# Substitutions in a nanobody directed at a YdhG-like protein

The target was a YdhG-like domain-containing protein from Bacteroidota. Its site spanned strands and loops, combining aromatic and methionine side chains with many basic ones.

Target sequence: MEALENYYLNKTEPNQSCLLALRSIILNQDKDINETQKWGMPCFCYKKKIFCYLWTNKKTNEPYILMVEGKLLDFPELEEGDRKKMKVLKVNPNQDLPIKTIETILQKALEFYRI

Starting nanobody (VHH): QVQLVETGGGLVQPGGSLRLSCTASGFDIEDRLMRWVRQAPGKGLEWLSGILIPTDIETYADSVKGRFTISRDNAKNTLYLQMNSLQPDDTAVYFCAAVVDESVSIYSRYGGITYWGQGTQVTVSS

Here is the predicted structure of the unmutated complex.
Amino acid sequence: MEALENYYLNKTEPNQSCLLALRSIILNQDKDINETQKWGMPCFCYKKKIFCYLWTNKKTNEPYILMVEGKLLDFPELEEGDRKKMKVLKVNPNQDLPIKTIETILQKALEFYRI
Amino acid sequence: QVQLVETGGGLVQPGGSLRLSCTASGFDIEDRLMRWVRQAPGKGLEWLSGILIPTDIETYADSVKGRFTISRDNAKNTLYLQMNSLQPDDTAVYFCAAVVDESVSIYSRYGGITYWGQGTQVTVSS
Repeated sequence: MEALENYYLNKTEPNQSCLLALRSIILNQDKDINETQKWGMPCFCYKKKIFCYLWTNKKTNEPYILMVEGKLLDFPELEEGDRKKMKVLKVNPNQDLPIKTIETILQKALEFYRI
Repeated sequence: QVQLVETGGGLVQPGGSLRLSCTASGFDIEDRLMRWVRQAPGKGLEWLSGILIPTDIETYADSVKGRFTISRDNAKNTLYLQMNSLQPDDTAVYFCAAVVDESVSIYSRYGGITYWGQGTQVTVSS
């Protein structure tokens, strides 16, 4: 069994279902996005470039998408924290996913990868 | 070029504290698995702690858990090791390492191609 599939399957609900939905949303944004494993966790690349990570917050266990080129993105939903490059998109696993917002952010980010 | 420079070592009395710093150049630490490792006189390498900075997941060897704390400052491109309750058997050269091989797990203590700093000497003596 791949370590990547174990990452998803070892999460408790509602986090597991939320992560699987986010995985599908990310993969569907562009045919050139692929999923790989970096550091034993899901990493999504646009072609050869790292695009985002899909992880859970260590304190709350809630899912988030870590946008690698976050400094190029200006959305109120993205949190910088003490990072200088990456930004966090938190996702509440106990509510309906804000799919349009997530896709808008992901598509804007992809514009920087396509050129 | 990639470079890691450790500072903050020195002589400290038993029970004392030190904070080690490791400043990186040539790459950003914020997307890396970083480690602290030490080598006591006449002994092999001993992994102490790791942090996967994108996620801030920290790991510690049992020998230092509760006494040592790994942390980072992305703006300064610097990794830290806060060492409390130091004892004579903590005497060693302390190294910072940056893991290049992204195929390793965050729980990997020694594996993967890594860049190493030069080390900083910590001596705990009464």

Residues were numbered sequentially along each chain, not by an antibody scheme. All structures and binding outcomes were computed predictions rather than measurements.

In the starting model, binder Leu33, Leu52, Val99, Glu102, Val104 and Ile106 gathered around target Trp39. Binder Thr55 lay against target Met41 and Trp55, while binder Asp28, Glu58 and Glu102 formed salt bridges with target Lys84, Lys58 and Lys38, respectively. Each step altered the parent sequence, meaning the best design up to that point.

## Step 1: T55R and V104E

With T55R and V104E present, the binder's hold was predicted to loosen greatly. Binder Thr55 in CDR2 had rested on target Met41 and Trp55, and binder Val104 in CDR3 on target Trp39. The variant could not be placed reliably, but charges may have suited these nonpolar surfaces poorly.

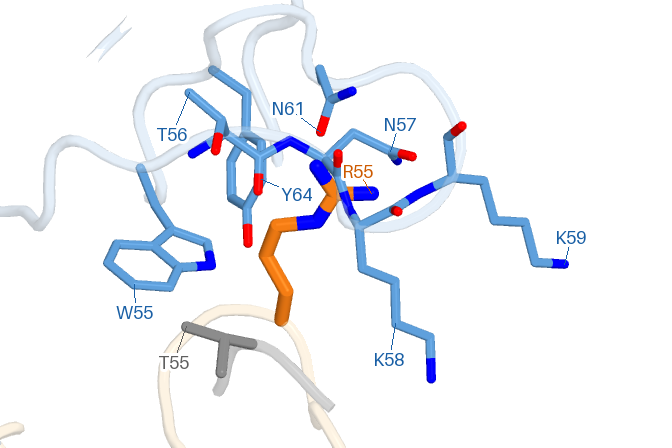
T55R laid onto the parent's pose near target Trp55, Lys58 and Tyr64, with the old side chain gray, the new one orange and target residues blue. Dashes in these pictures mark polar contacts in a single prediction; the text goes by what most predictions agree on, which may be fewer bonds.

## Step 2: L33I, D56N and D101L

The L33I, D56N and D101L variant was expected to bind far less strongly. Target Trp39 had met binder Leu33 in CDR1 and grazed binder Asp101 in CDR3, while the backbone of binder Asp56 in CDR2 had hydrogen-bonded to target Lys58. No dependable pose emerged to explain the loss.

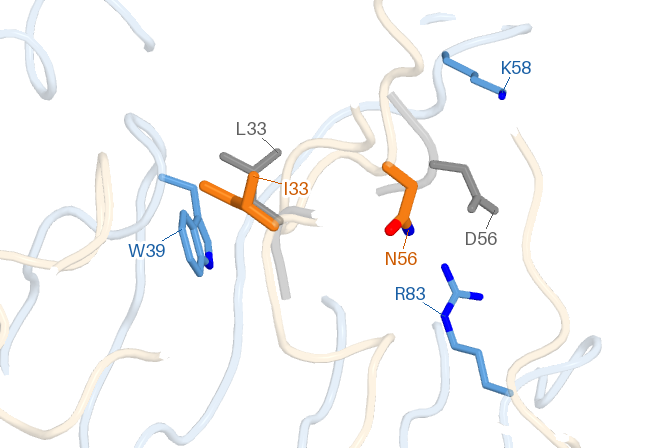
L33I and D56N superimposed on the parent's pose, with target Trp39, Lys58 and Arg83.

## Step 3: D31R and I57V

Against the parent sequence, D31R with I57V lost on predicted binding. Binder Asp31 in CDR1 had only brushed target Trp39 and Met86, and binder Ile57 in CDR2 had lacked a stable partner. Arginine might have been repelled by nearby target Lys85, although the variant's placement was uncertain.

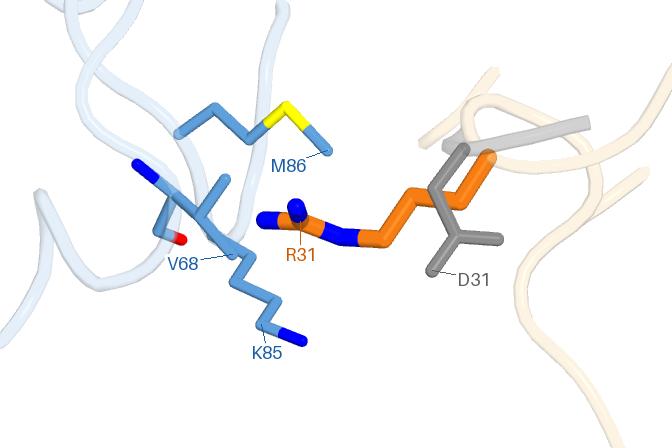
D31R overlaid on the parent's pose, beside target Val68, Lys85 and Met86.

## Step 4: T55V and I57E

Checked in silico, T55V with I57E looked like a large upgrade, and it became the parent sequence. Binder Val55 kept threonine's packing on target Met41 and Trp55 and added Tyr64, plausibly because a methyl suited this nonpolar patch better than a hydroxyl. Binder Glu57 engaged where isoleucine had not, hydrogen-bonding to target Trp55 and lying against Lys58.

Elsewhere, binder Asp31 gained a salt bridge to target Lys85, while binder Glu58 lost its bridge to target Lys58. Neither substitution could be credited alone.

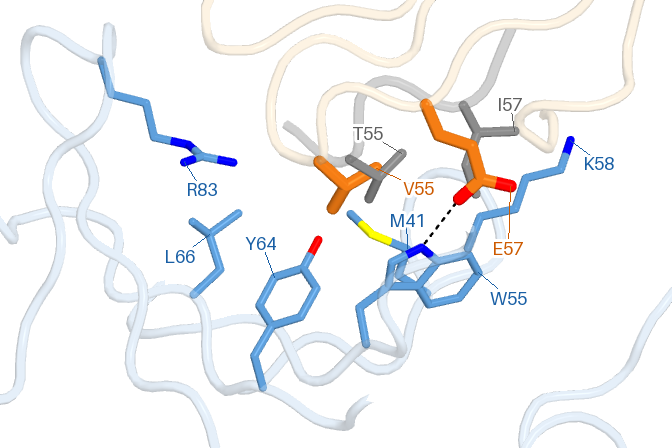
T55V and I57E with target Met41, Trp55, Lys58 and Tyr64.

## Step 5: L52I, E57W and I106W

Once L52I, E57W and I106W were introduced, the modelled hold loosened. Binder residue 52 in CDR2 still touched target Trp39 and Met41, and binder residue 106 in CDR3 kept a backbone hydrogen bond with target Trp39. Binder Trp57 lay against target Trp55 and Lys58 but lacked glutamate's hydrogen bond, a possible source of the decline.

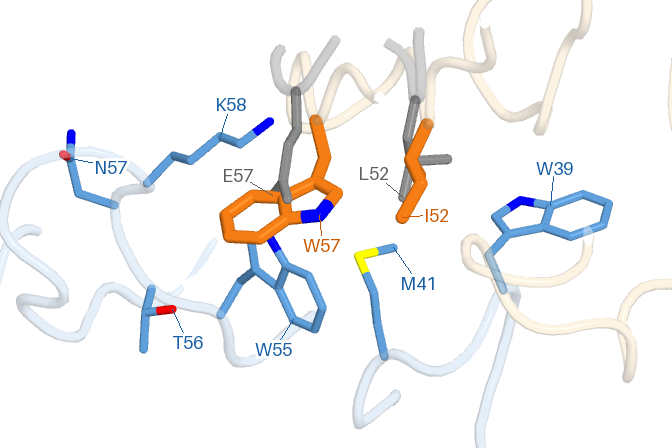
E57W and L52I with target Trp39, Met41, Trp55 and Lys58.

## Step 6: P54L, Y110G and I113L

The P54L, Y110G and I113L variant was predicted to bind about as strongly as the parent sequence, and was not retained. In CDR2, binder Leu54 preserved proline's contacts with target Arg83 and Met86 and also reached Met41, Tyr53 and Leu66. Losses elsewhere, including binder Glu30's hydrogen bond to the target Lys85 backbone, may have offset this packing. Binder positions 110 and 113 in CDR3 made no lasting contact before or after.

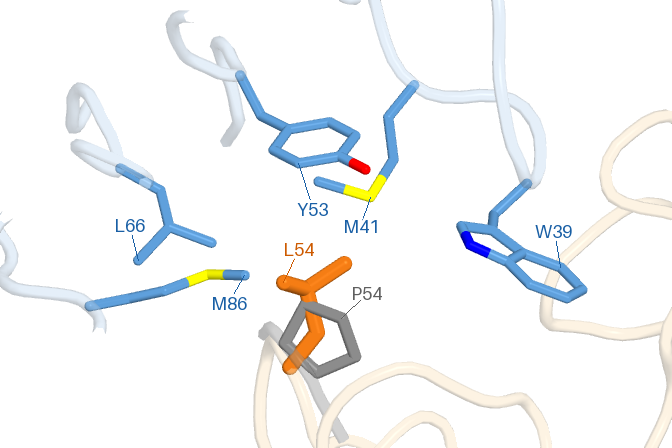
P54L among target Met41, Tyr53, Leu66 and Met86.

## Step 7: V55Y and S105E

Relative to the parent sequence, V55Y with S105E lost on computed binding. Binder Tyr55 left target Met41 and Trp55 to lie against Asn57, Tyr64 and Lys90, hydrogen-bonding to the last. Binder Pro54 also lost target Arg83 and Met86, suggesting that the bulky ring displaced CDR2. Binder residue 105 in CDR3 only skimmed target Trp39 and Gly40 in either form.

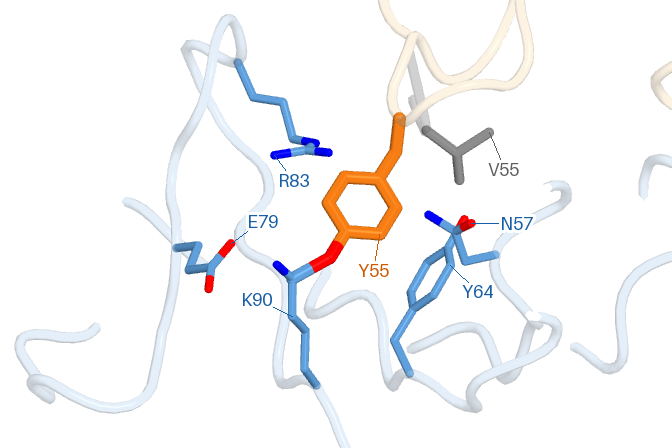
V55Y near target Asn57, Tyr64 and Lys90, with the old binder laid onto the new pose.

## Step 8: D31I and I106W

Assessed computationally, D31I with I106W appeared to be a downgrade. Binder Ile31 exchanged aspartate's salt bridge to target Lys85 for packing on Met86. Binder Trp106 kept the backbone bond to target Trp39 and added contact with Trp55. Either the lost charge pair or the added bulk could have been responsible.

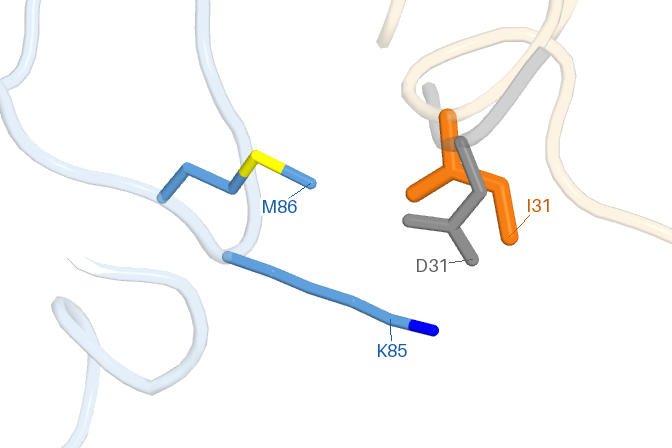
D31I beside target Lys85 and Met86.

## Step 9: V55I and E57T

Given V55I and E57T, the binder's hold was expected to loosen sharply. Binder Ile55 retained target Met41 and Trp55 but lost Tyr64. Binder Thr57, shorter than glutamate and uncharged, gave up the hydrogen bond to target Trp55 and scarcely reached Lys58. Disturbing both neighboring anchors together may explain the size of the loss.

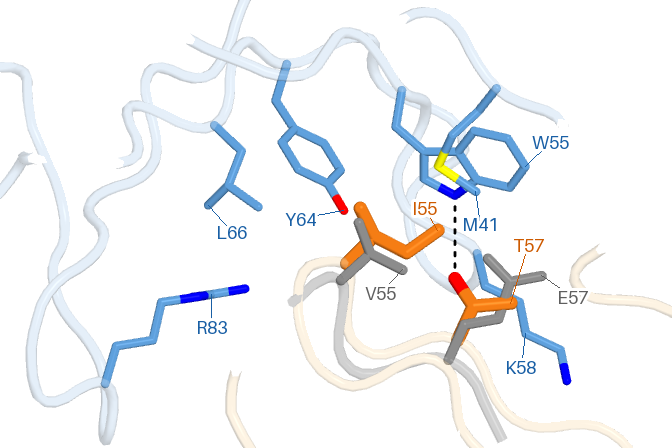
V55I and E57T with target Met41, Trp55, Lys58 and Tyr64.

## Step 10: D31E, P54M and E57T

The D31E, P54M and E57T variant was predicted to bind more strongly and became the parent sequence. Binder Glu31 kept the bridge to target Lys85 and added packing on Met86. Binder Met54 maintained proline's contacts while extending its flexible, nonpolar side chain to target Tyr53 and Leu66. These gains apparently outweighed the hydrogen bond forfeited by binder Thr57, which only grazed target Trp55.

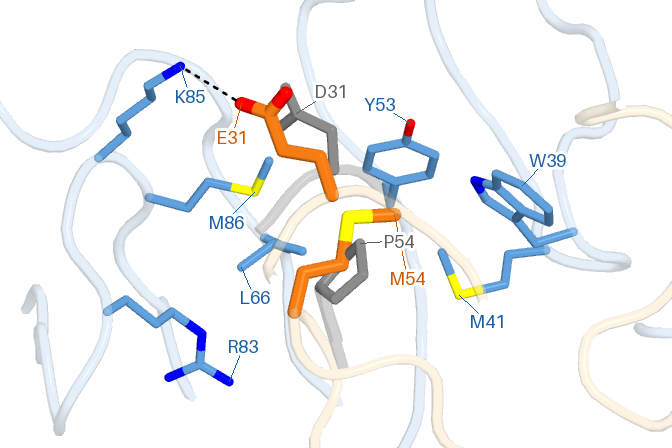
P54M and D31E with target Tyr53, Leu66, Lys85 and Met86.

## Step 11: V55F, T57L and V104M

Against the parent sequence, V55F, T57L and V104M together lost on modelled binding. Binder Phe55 spread beyond target Met41 and Trp55 to Trp39, Tyr53 and Leu66, and binder Leu57 settled against target Trp55 and Lys58. However, target Trp39 lost its backbone bond to binder Ile106 and hardly met binder Met104, where valine had packed. The extra bulk may have compromised the fit around that tryptophan.

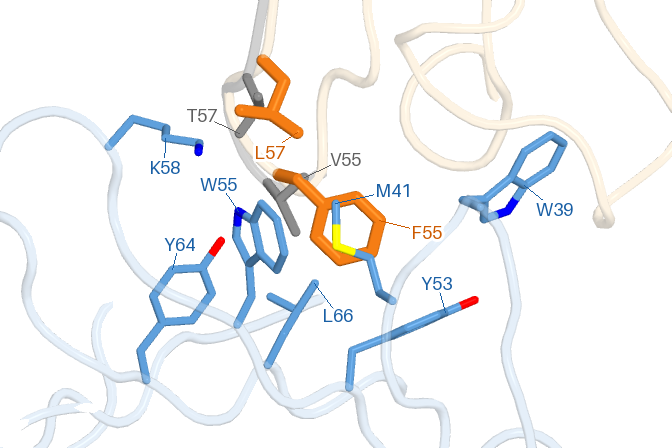
V55F and T57L with target Trp39, Met41, Tyr53, Trp55 and Lys58.

## Step 12: V55F, V104I and I106L

In silico, V55F, V104I and I106L looked like a downgrade. Binder Phe55 stayed on target Met41 and Trp55, and its backbone hydrogen-bonded to target Tyr64. Binder Ile104 largely withdrew from target Trp39, while binder Leu106 kept its backbone bond but shifted its packing from target Trp55 to Met41. As in step 11, the effects of replacing binder Val55 and Val104 could not be separated.

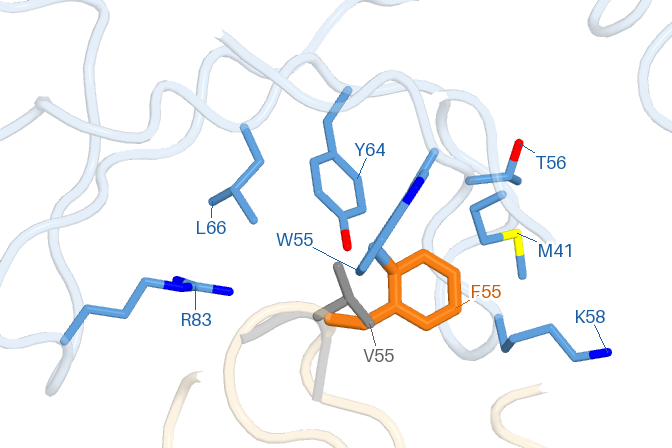
V55F with target Met41, Trp55 and Tyr64.

## Step 13: L33K and D101I

With L33K and D101I in place, the predicted hold weakened greatly, and no trustworthy pose was obtained. Binder Leu33 had packed against target Trp39, which binder Asp101 had merely brushed. Burying a lysine beside the ring was plausibly costly, although binder position 101 had also changed, as it had in step 2.

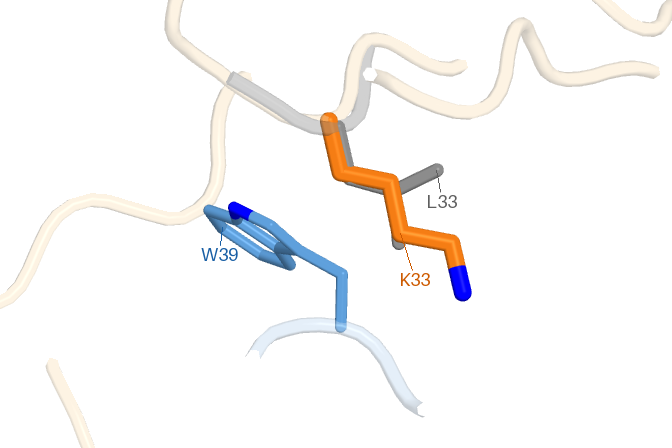
L33K laid onto the parent's pose beside target Trp39.

## Step 14: E31I and T57E

The E31I and T57E variant was expected to bind more strongly and became the parent sequence. Binder Glu57 recovered the hydrogen bond to target Trp55 and the packing on Lys58, and binder Glu58 gained a salt bridge to target Lys59. Binder Ile31 surrendered the bridge to target Lys85 and only lightly touched Trp39 and Met86. The contacts pointed toward the restored glutamate, but its effect was not isolated.

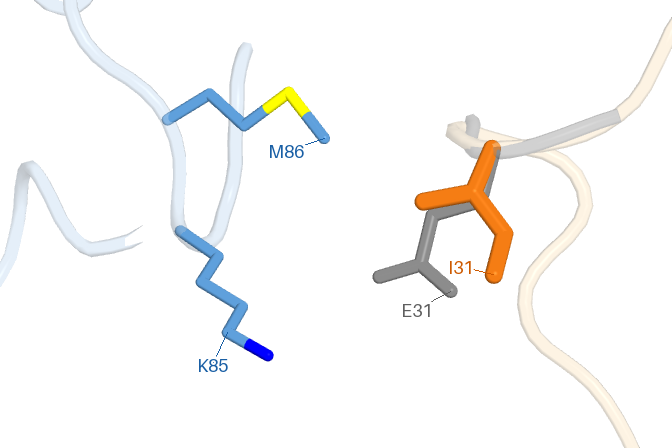
E31I beside target Lys85 and Met86.

## Step 15: D28K and V99L

Compared with the parent sequence, D28K with V99L lost on predicted binding. In CDR1, binder Asp28 had paired with target Lys84, whereas the like-charged lysine found no steady partner. Binder Leu99 in CDR3 lay against target Trp39 as valine had, making the broken salt bridge the likelier cause.

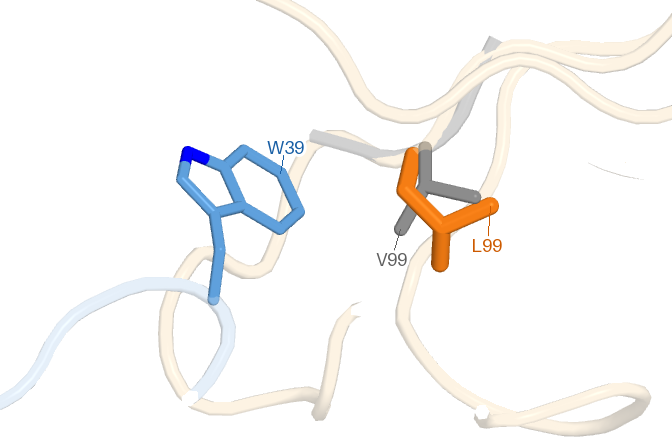
V99L beside target Trp39.

## The design carrying D31I, P54M, T55V and I57E

The best design overall came from step 14. It had a confidently modelled interface and was predicted to bind far better than the starting nanobody.

Final sequence: QVQLVETGGGLVQPGGSLRLSCTASGFDIEIRLMRWVRQAPGKGLEWLSGILIMVDEETYADSVKGRFTISRDNAKNTLYLQMNSLQPDDTAVYFCAAVVDESVSIYSRYGGITYWGQGTQVTVSS

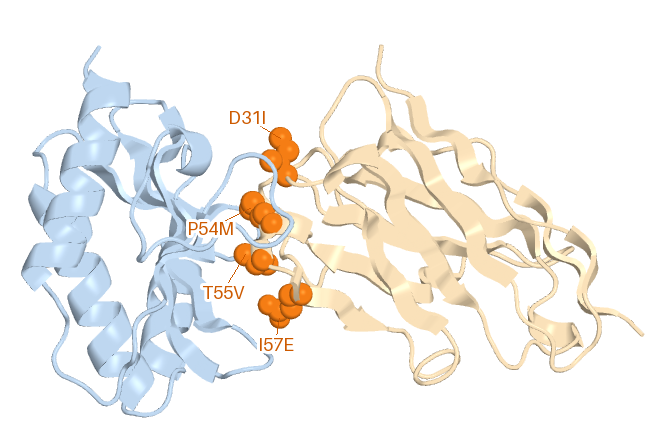
The final complex, with the target pale blue, the binder pale orange and side chains differing from the start as orange spheres.

The predictions favored a nonpolar center bordered by acidic side chains. In CDR2, they preferred a compact valine at binder position 55 against target Met41, Trp55 and Tyr64, a methionine at binder position 54 reaching target Tyr53, Leu66 and Met86, and a glutamate at binder position 57 beside target Trp55 and Lys58. The favored designs kept binder Leu33, Leu52, Val99 and Val104 around target Trp39, with backbone bonds from binder Glu102 and Ile106. Binder Asp28, Asp56, Glu58 and Glu102 paired with target lysines, whereas an acid at binder position 31 appeared dispensable.

Variants fared worse in the predictions when they enlarged binder residue 55, replaced Leu33 or Val104, put tryptophan at 106, or placed a positive charge at 28 or 31. Because substitutions always came in combination, each of these preferences remained an inference.